# Fitting an antibody to an acidic site on acyl carrier protein

The site posed a mixed chemical problem: exposed aliphatic side chains lay among aspartates and glutamates, so a binder had to cover a greasy patch while accommodating nearby negative charge. The target was an acyl carrier protein from unclassified Spirochaetota. All structures and binding outcomes were computed, not measured.

Target sequence: MFMNEIKARVKRIIANQLEVEEDMLSDDATLFKDLGADSIDTVELVIAFEVEFDIEIPEEEAEKLYSLKDIYSYVNSRIAGK

Starting antibody Fv: VH: QVQLQESGPGLVKPSETLSLTCTVSGGSIRDSKYLWGWIRQPPGKGLEWIGSILGGRTVGYNPSLKSRVTISVDTSKNQFSLKMNSMTAADTAVYYCARADIIHRRQLRRRSLVIIAYWGQGTLVTVSS VL: QSALTQPPSVSGAPGQRVAISCTGSSANIGGGYGVHWYQQLPRTAPKLLIYGDSERASGVPDRFSGSQSGTSASLVITGLQPEDEADYFCQSLDNDLRLGVFGTGTKVTVL

The predicted pose of the binder on its target:
């Protein structure tokens, strides 16, 4: 799966979950500070990424996913390791 | 109507492992809009959250219990379970399973609510020689 | 974060008003996570009473009311009845997803 496809899928999930426009989803945008996610939102997003990409995200890794680029990099590394 | 039923032994010896199961009916444990959790209450004392599941993913362990606690899911039986290692007399309590409802208030620019609307009847676990 | 602080007990005669405080921090109540209240009758499971600071659960009489301000919340019972003798717990959520930030509990005694 190419990085552009990973970004498109991640952006769609975040935009739907957080009810934000995709043009707010710059690589440096942070879930909590920039996009207004709360603690429940972050858990639900992690679950959505696990389902979308058919991966498991351990709690200690999920805690490090602050920005869009963190998510892109993590998902890419997990898909490449499949 | 969602119903929750705890099952497991009422007596556990010190240092052994507690194992409890919650059977869910009238709803799916994989439903990502609900939290499914374990709560305990020592006799005459307050409520203490142990840990929960959201969408089949284990989340939200109580930090003081985390090293001893494992929560697991059996989606084929619509059950979730609690294992707590190294039990002591201080762990004597009524153990509840519960469902919490999540209400997103994003359009009001407010944080989500987590509301424990459904409780099992509770099962007393005594830790004694 | 720690448990929410409640007084250990309050009491009142039938028909009187009692109030139960629930004190938290900026990480929970002060962070906008809402406060819920549960009634626990002797030897029974807790029952949802108030949610979202002030909303009554189905079947709860209007003599029960809740409010929130700053890092604290309050449950008020007016027209106190003998059947209101119970334990009352507040509950909220925090930033670390500790899903049962519970109050320490308050025993209401009807004199």
């Amino acid at each position: 799966m190419f990085m552009n496809e990973i970004k498109a899928r991640v952006k769609r999930i975040i935009a739907n979950q957080l009810e934000v426009e995709e043009d707010m989803l710059s690589d440096d945008a942070t879930l909590f500070k920039d996009l207004g996610a709360d603690s429940i939102d972050t858990v639900e997003l992690v679950i959505a990424f696990e389902v979308e990409f058919d991966i498991e995200i351990p709690e200690e890794e999920a805690e490090k996913l602050y920005s869009l680029k963190d998510i892109y990099s993590y998902v890419n590394s997990r898909i490449a390791g499949k | 109507q969602v119903q929750l039923q705890e099952s497991g032994p009422g007596l556990v010896k010190p240092s052994e492992t507690l194992s409890l199961t919650c059977t869910v009916s009238g709803g799916s444990i994989r439903d990502s809009k609900y939290l499914w959790g374990w709560i305990r209450q020592p006799p005459g004392k307050g409520l203490e959250w142990i840990g929960s599941i959201l969408g089949g993913r284990t989340v939200g362990y109580n930090p003081s219990l985390k090293s001893r606690v494992t929560i697991s899911v059996d989606t084929s039986k619509n059950q979730f379970s609690l294992k707590m290692n190294s039990m002591t007399a201080a762990d004597t309590a009524v153990y509840y399973c519960a469902r919490a409802d999540i209400i997103h208030r994003r359009q009001l620019r407010r944080r989500s609510l987590v509301i424990i609307a459904y409780w099992g009847q509770g099962t007393l676990v005594t830790v004694s020689s | 974060q720690s448990a929410l602080t409640q007084p250990p007990s309050v009491s009142g005669a039938p028909g009187q008003r009692v109030a139960i405080s629930c004190t938290g921090s900026s990480a929970n109540i002060g962070g906008g996570y809402g406060v819920h209240w549960y009634q626990q009758l002797p030897r029974t499971a807790p029952k949802l009473l108030i949610y979202g600071d002030s909303e009554r659960a189905s079947g709860v009489p209007d003599r029960f009311s809740g409010s929130q301000s700053g890092t604290s919340a309050s449950l008020v019972i007016t027209g106190l009845q003998p059947e209101d003798e119970a334990d009352y717990f507040c509950q909220s959520l925090d930033n670390d997803l500790r899903l049962g930030v519970f109050g320490t509990g308050t025993k209401v005694t009807v004199l």

Numbering ran sequentially along each chain. Initially, heavy-chain CDR-H2 covered target V43, V46 and I47, while CDR-H3 and light-chain CDR-L3 met target I40. Each design was built on and compared with the best so far, called the template.

## Design 1

Heavy-chain L54, against target V43 and I47, became W, and light-chain D94, grazing target S39, became Q. Predicted affinity was far lower. The tryptophan also reached target I40 and E44, while the glutamine made no lasting contact. The ring may have been too bulky.

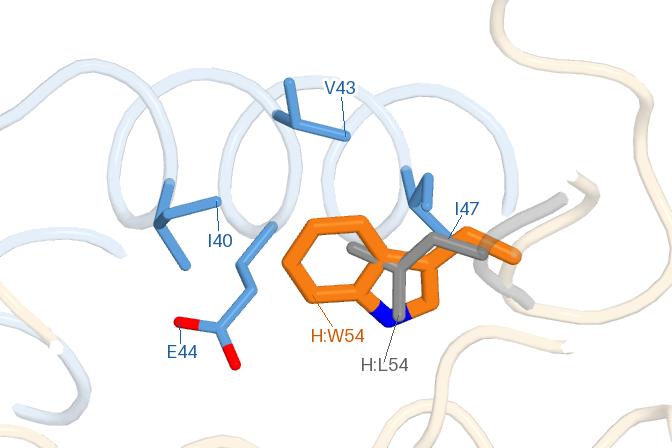
Heavy-chain L to W at position 54, with the old side chain gray, the new orange, and target I40, V43, E44 and I47 blue. Only one of the repeated predictions is pictured each time, with dashes for its possible hydrogen bonds; the description keeps to bonds found in a majority of the models.

## Design 2

The heavy-chain mutations were L to R at position 113 and V to N at 114; the light-chain mutations were D to S at 96 and R to K at 98. Only V114 had made steady contact, with target I40.

The design scored above the template and replaced it. In a shifted pose, heavy-chain R113 formed salt bridges with target D38 and D41 and lay against I40, which heavy-chain N114 only brushed. Light-chain K98 met target S39. Arginine's positive tip and aliphatic stem plausibly suited this mixed surface, although its contribution was not isolated.

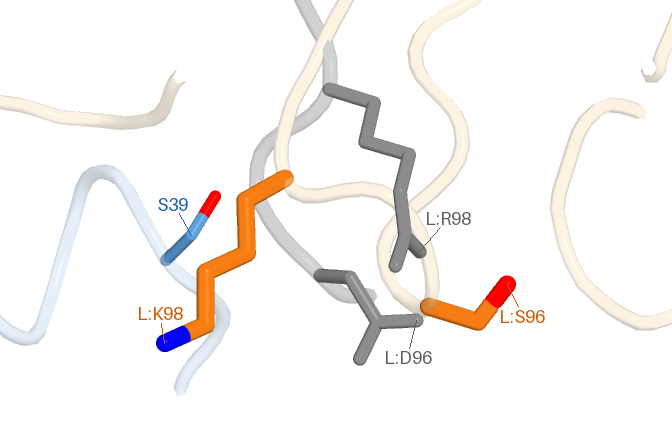
Light-chain R to K at position 98 and D to S at 96 near target S39, with the old binder overlaid on the new pose.

## Design 3

Heavy-chain L35, against target I40, became A, alongside heavy-chain R to P at position 57. The arginine had covered target V43, V46 and I47, paired with E50 and hydrogen-bonded to the I57 backbone. The calculation strongly disfavored the pair. No reliable pose emerged, possibly because proline could not replace those interactions.

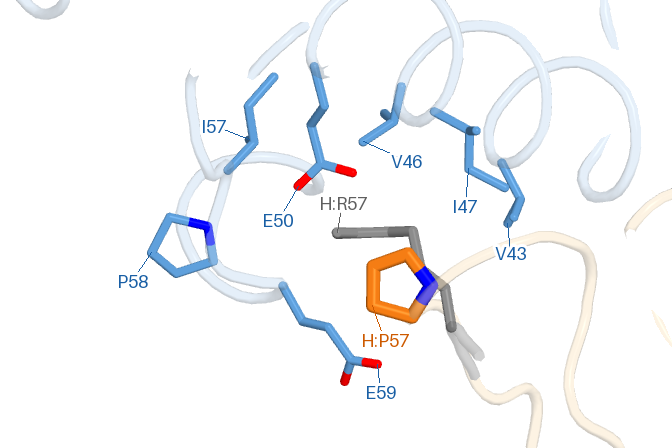
Heavy-chain R to P at position 57, overlaid on the template pose near target V46, I47 and E50.

## Design 4

Heavy-chain R to Y at position 57 accompanied T to R at 58. The old pair had engaged target E50 and, through backbone, E59. This was a much poorer predicted binder, with no dependable placement. Moving the charge one residue along apparently did not compensate.

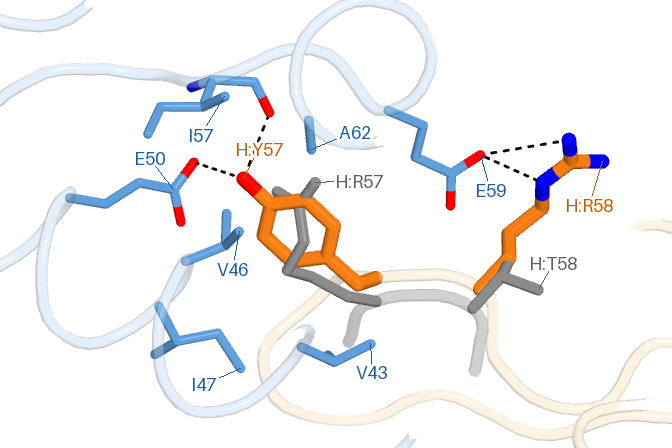
Heavy-chain R to Y at position 57 and T to R at 58 near target E50 and E59.

## Design 5

Heavy-chain R57, the partner of target E50, became I, and heavy-chain R106, grazing target E19, became K. Light-chain Y33 and L93, both on target D38, became Q and F. The design scored far below the template. Its pose was uncertain; lost polar partners for the target's acids were one possible cause.

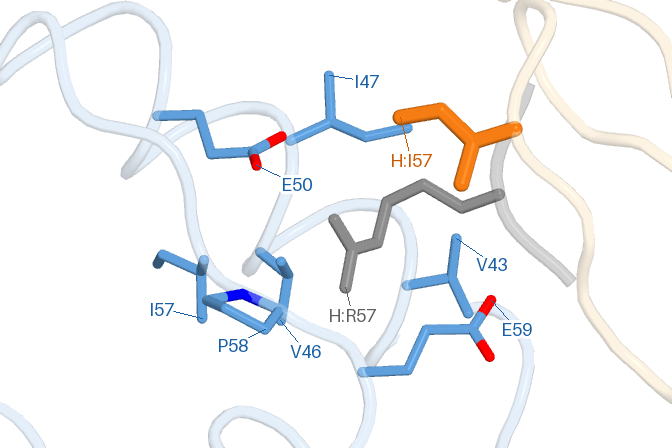
Heavy-chain R to I at position 57, overlaid on the template pose near target V46, I47 and E50.

## Design 6

Heavy-chain I to M at position 102 and N to I at 114 altered residues that respectively pressed on and brushed target I40. Predicted affinity was much lower. Both replacements touched I40, and methionine reached target E44, but light-chain Y33 lost its hydrogen bond to target D38. Repacking may have disturbed neighboring contacts.

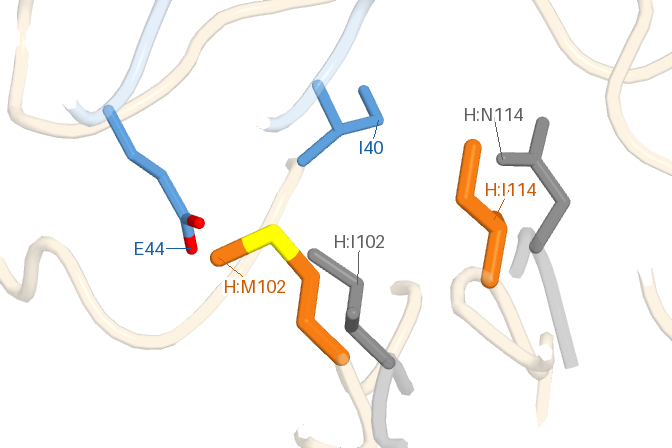
Heavy-chain I to M at position 102 and N to I at 114 near target I40 and E44.

## Design 7

Heavy-chain L54, on target V43 and E44, became Y, and heavy-chain G55, skimming target I47, became R. Heavy-chain R106 and R111 both became S; the former had grazed target E19, the latter bridged D38 and D41. The combination was strongly disfavored by the calculation and could not be placed reliably. Crowding in CDR-H2 or lost salt bridges could have been responsible.

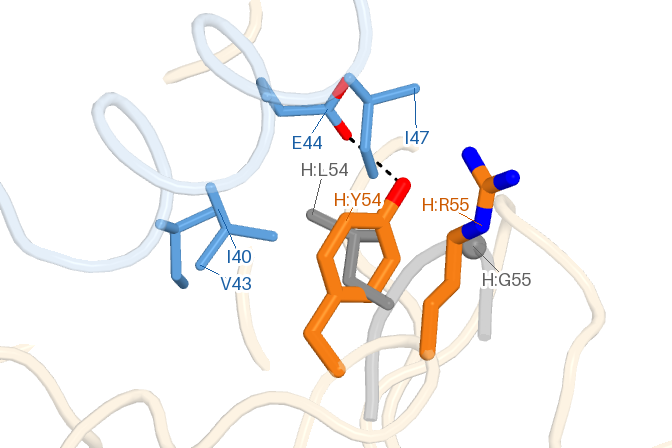
Heavy-chain L to Y at position 54 and G to R at 55 near target V43, E44 and I47.

## Design 8

Heavy-chain mutations were G to P at position 55, R to K at 113 and N to S at 114, while light-chain N95 became D. R113 had paired with target D38 and D41, and N95 had touched D38; the others made marginal contact. A far poorer predicted binder resulted, without a trustworthy pose. The added aspartate may have repelled target D38.

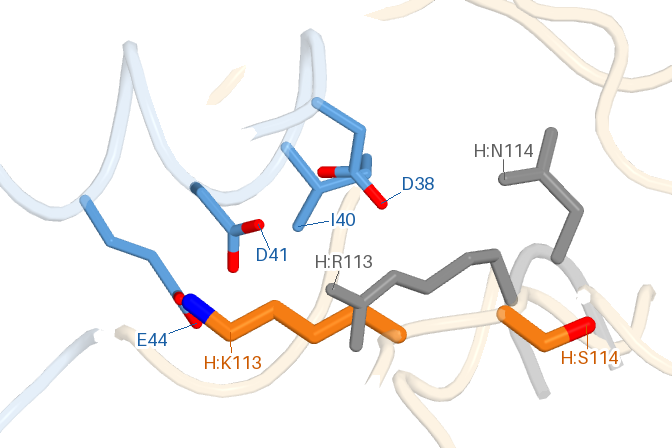
Heavy-chain R to K at position 113 and N to S at 114, overlaid on the template pose near target D38, I40 and D41.

## Design 9

Heavy-chain I to L at position 102 and R to H at 113 changed two residues resting on target I40. The pair scored far below the template. Both still touched I40, but histidine offered a hydrogen bond to target D38 instead of salt bridges, suggesting that charge mattered.

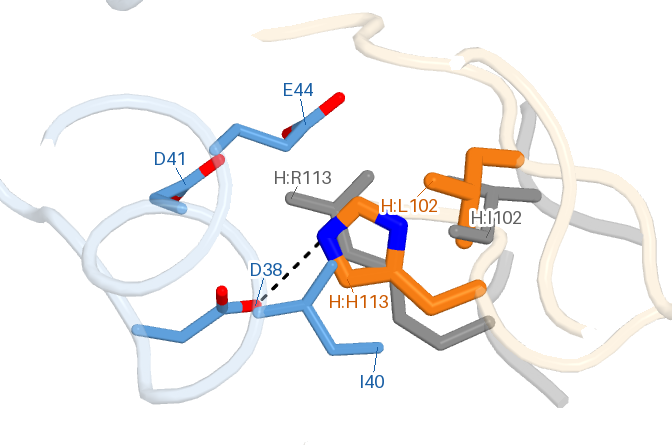
Heavy-chain R to H at position 113 and I to L at 102 near target D38, I40 and D41.

## Design 10

Heavy-chain T58, R106 and R113 became S, I and L, and light-chain Y33 became F. Their target partners had included E59, E19, D41 and D38, respectively. Predicted affinity fell sharply. Leucine made no steady contact, and phenylalanine stayed on target D38 without hydrogen bonding, probably leaving the acids less well satisfied.

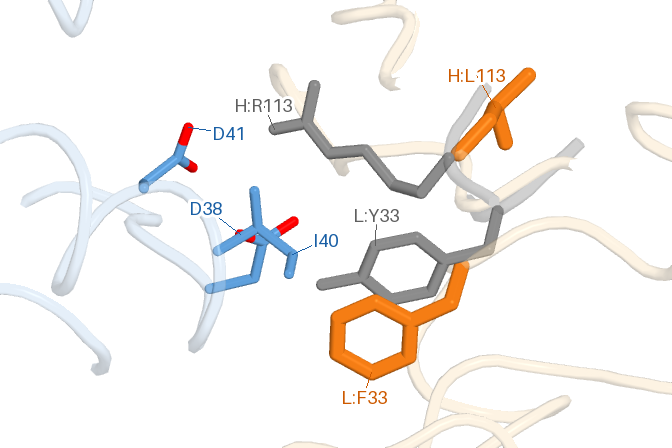
Heavy-chain R to L at position 113 and light-chain Y to F at 33 near target D38, I40 and D41.

## Design 11

Heavy-chain L to I at position 54 accompanied R to N at 106. Leucine had touched target V43 and E44, and arginine had grazed E19. The calculation favored this design, which became the template. Isoleucine additionally reached target I40, the asparagine backbone hydrogen-bonded to E19, and heavy-chain S32 met target I47. The different branching may have fitted the patch more closely.

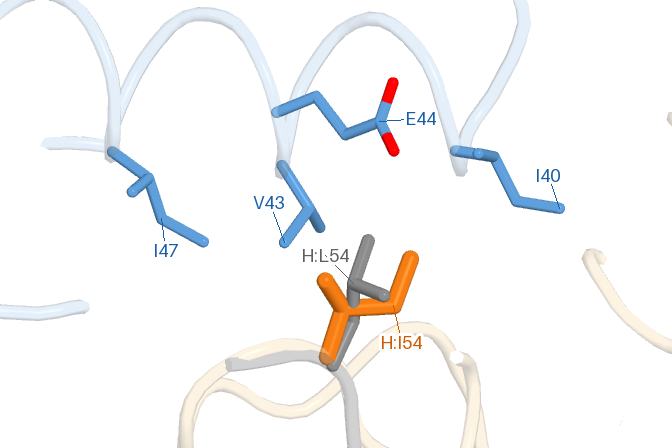
Heavy-chain L to I at position 54 near target I40, V43, E44 and I47.

## Design 12

Heavy-chain H104, hydrogen-bonded to target E44, became N, and light-chain L93, skimming target D38 and I40, became Y. This better predicted binder was carried forward. Asparagine hydrogen-bonded to target Q17 and E44, while tyrosine bonded to S39 and covered I40. These gains perhaps outweighed losses elsewhere, including the salt bridge from heavy-chain R111 to target D41.

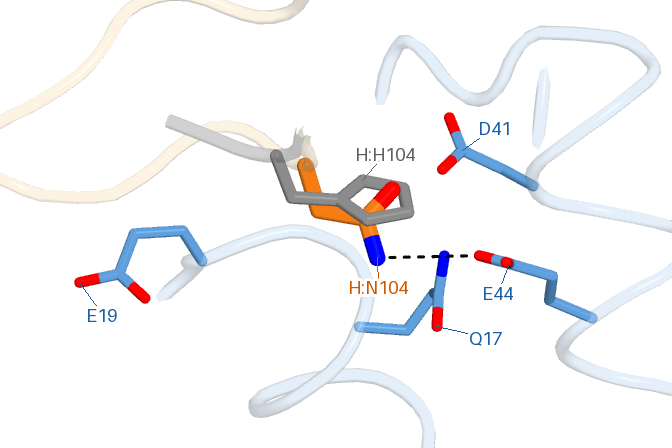
Heavy-chain H to N at position 104 near target Q17 and E44.

## Design 13

Heavy-chain I to R at position 102 and R to P at 113 replaced two neighbors of target I40. The result scored far below the template. The new arginine paired with target E44 and proline touched I40, which apparently could not offset losing the salt bridges from position 113.

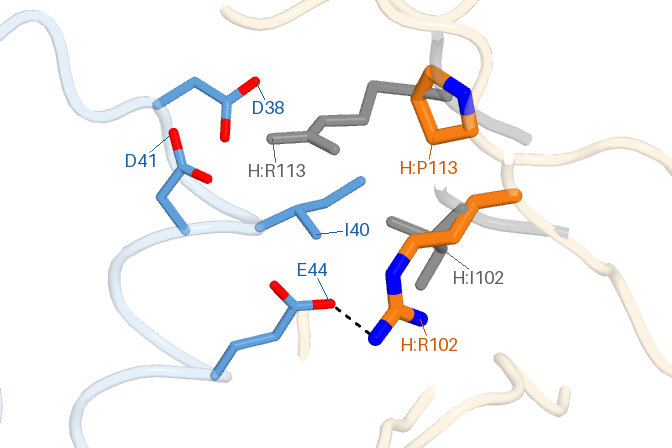
Heavy-chain R to P at position 113 and I to R at 102 near target D38, I40, D41 and E44.

## Design 14

Heavy-chain N106, grazing target E19, reverted to R, and light-chain Y93, on target S39 and I40, reverted to L. Predicted affinity was lower. The arginine backbone bonded to target E19, but leucine made only glancing contacts, consistent with a useful role for tyrosine.

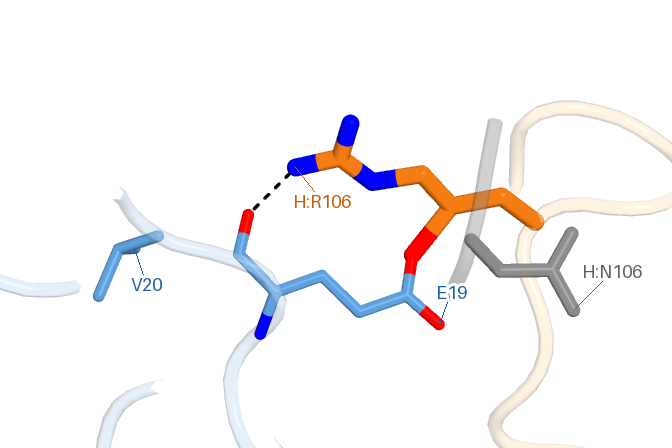
Heavy-chain N to R at position 106 near target E19 and V20.

## Design 15

Heavy-chain I54 and V59, both on target I40, became L and P. Heavy-chain Q107, brushing target E19, became R, and light-chain E55, without steady contact, became K. The calculation strongly disfavored the design and gave no convincing pose. Leucine had been tolerated earlier, so distortion of CDR-H2 by proline was a plausible cause.

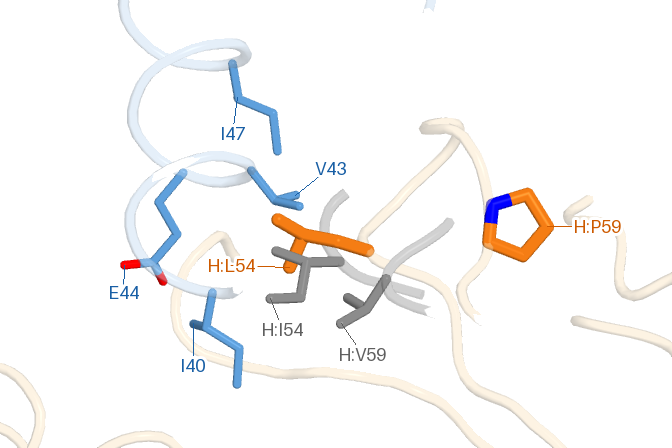
Heavy-chain I to L at position 54 and V to P at 59, overlaid on the template pose near target I40 and V43.

## What the predictions favored

Design 12, which also carried the mutations from designs 2 and 11, was best overall and a far better predicted binder than the start.

Final sequence: VH: QVQLQESGPGLVKPSETLSLTCTVSGGSIRDSKYLWGWIRQPPGKGLEWIGSIIGGRTVGYNPSLKSRVTISVDTSKNQFSLKMNSMTAADTAVYYCARADIINRNQLRRRSRNIIAYWGQGTLVTVSS VL: QSALTQPPSVSGAPGQRVAISCTGSSANIGGGYGVHWYQQLPRTAPKLLIYGDSERASGVPDRFSGSQSGTSASLVITGLQPEDEADYFCQSYDNSLKLGVFGTGTKVTVL

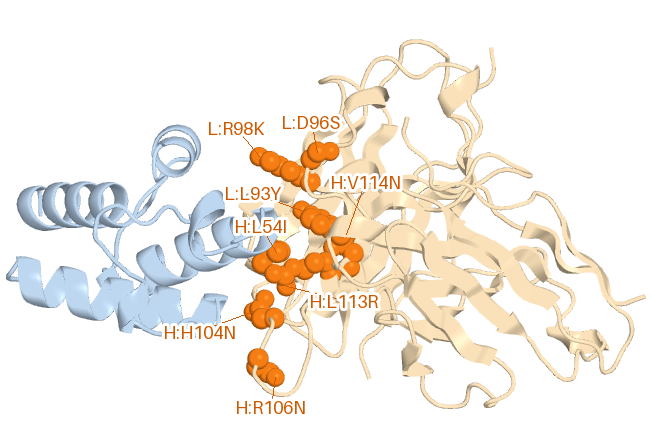
The final complex, with the target pale blue, the binder pale orange and mutated side chains as orange spheres.

The predictions favored compact aliphatic residues around target I40 and V43, supplied by heavy-chain I54, V59 and I102. Arginines served the acidic flanks: heavy-chain R57 crossed the hydrophobic patch to target E50 and E59, heavy-chain R113 paired with target D38 and D41, and heavy-chain R111 also met D38. Neutral hydrogen bonders completed the interface, with heavy-chain N104 at target Q17 and E44, and light-chain Y93 and N95 at target S39.

Because mutations always came in groups, individual preferences remained inferences. Still, every design that replaced heavy-chain R57 or R113, put an aromatic ring at heavy-chain position 54, or introduced proline into a contacting loop was strongly disfavored by the calculation.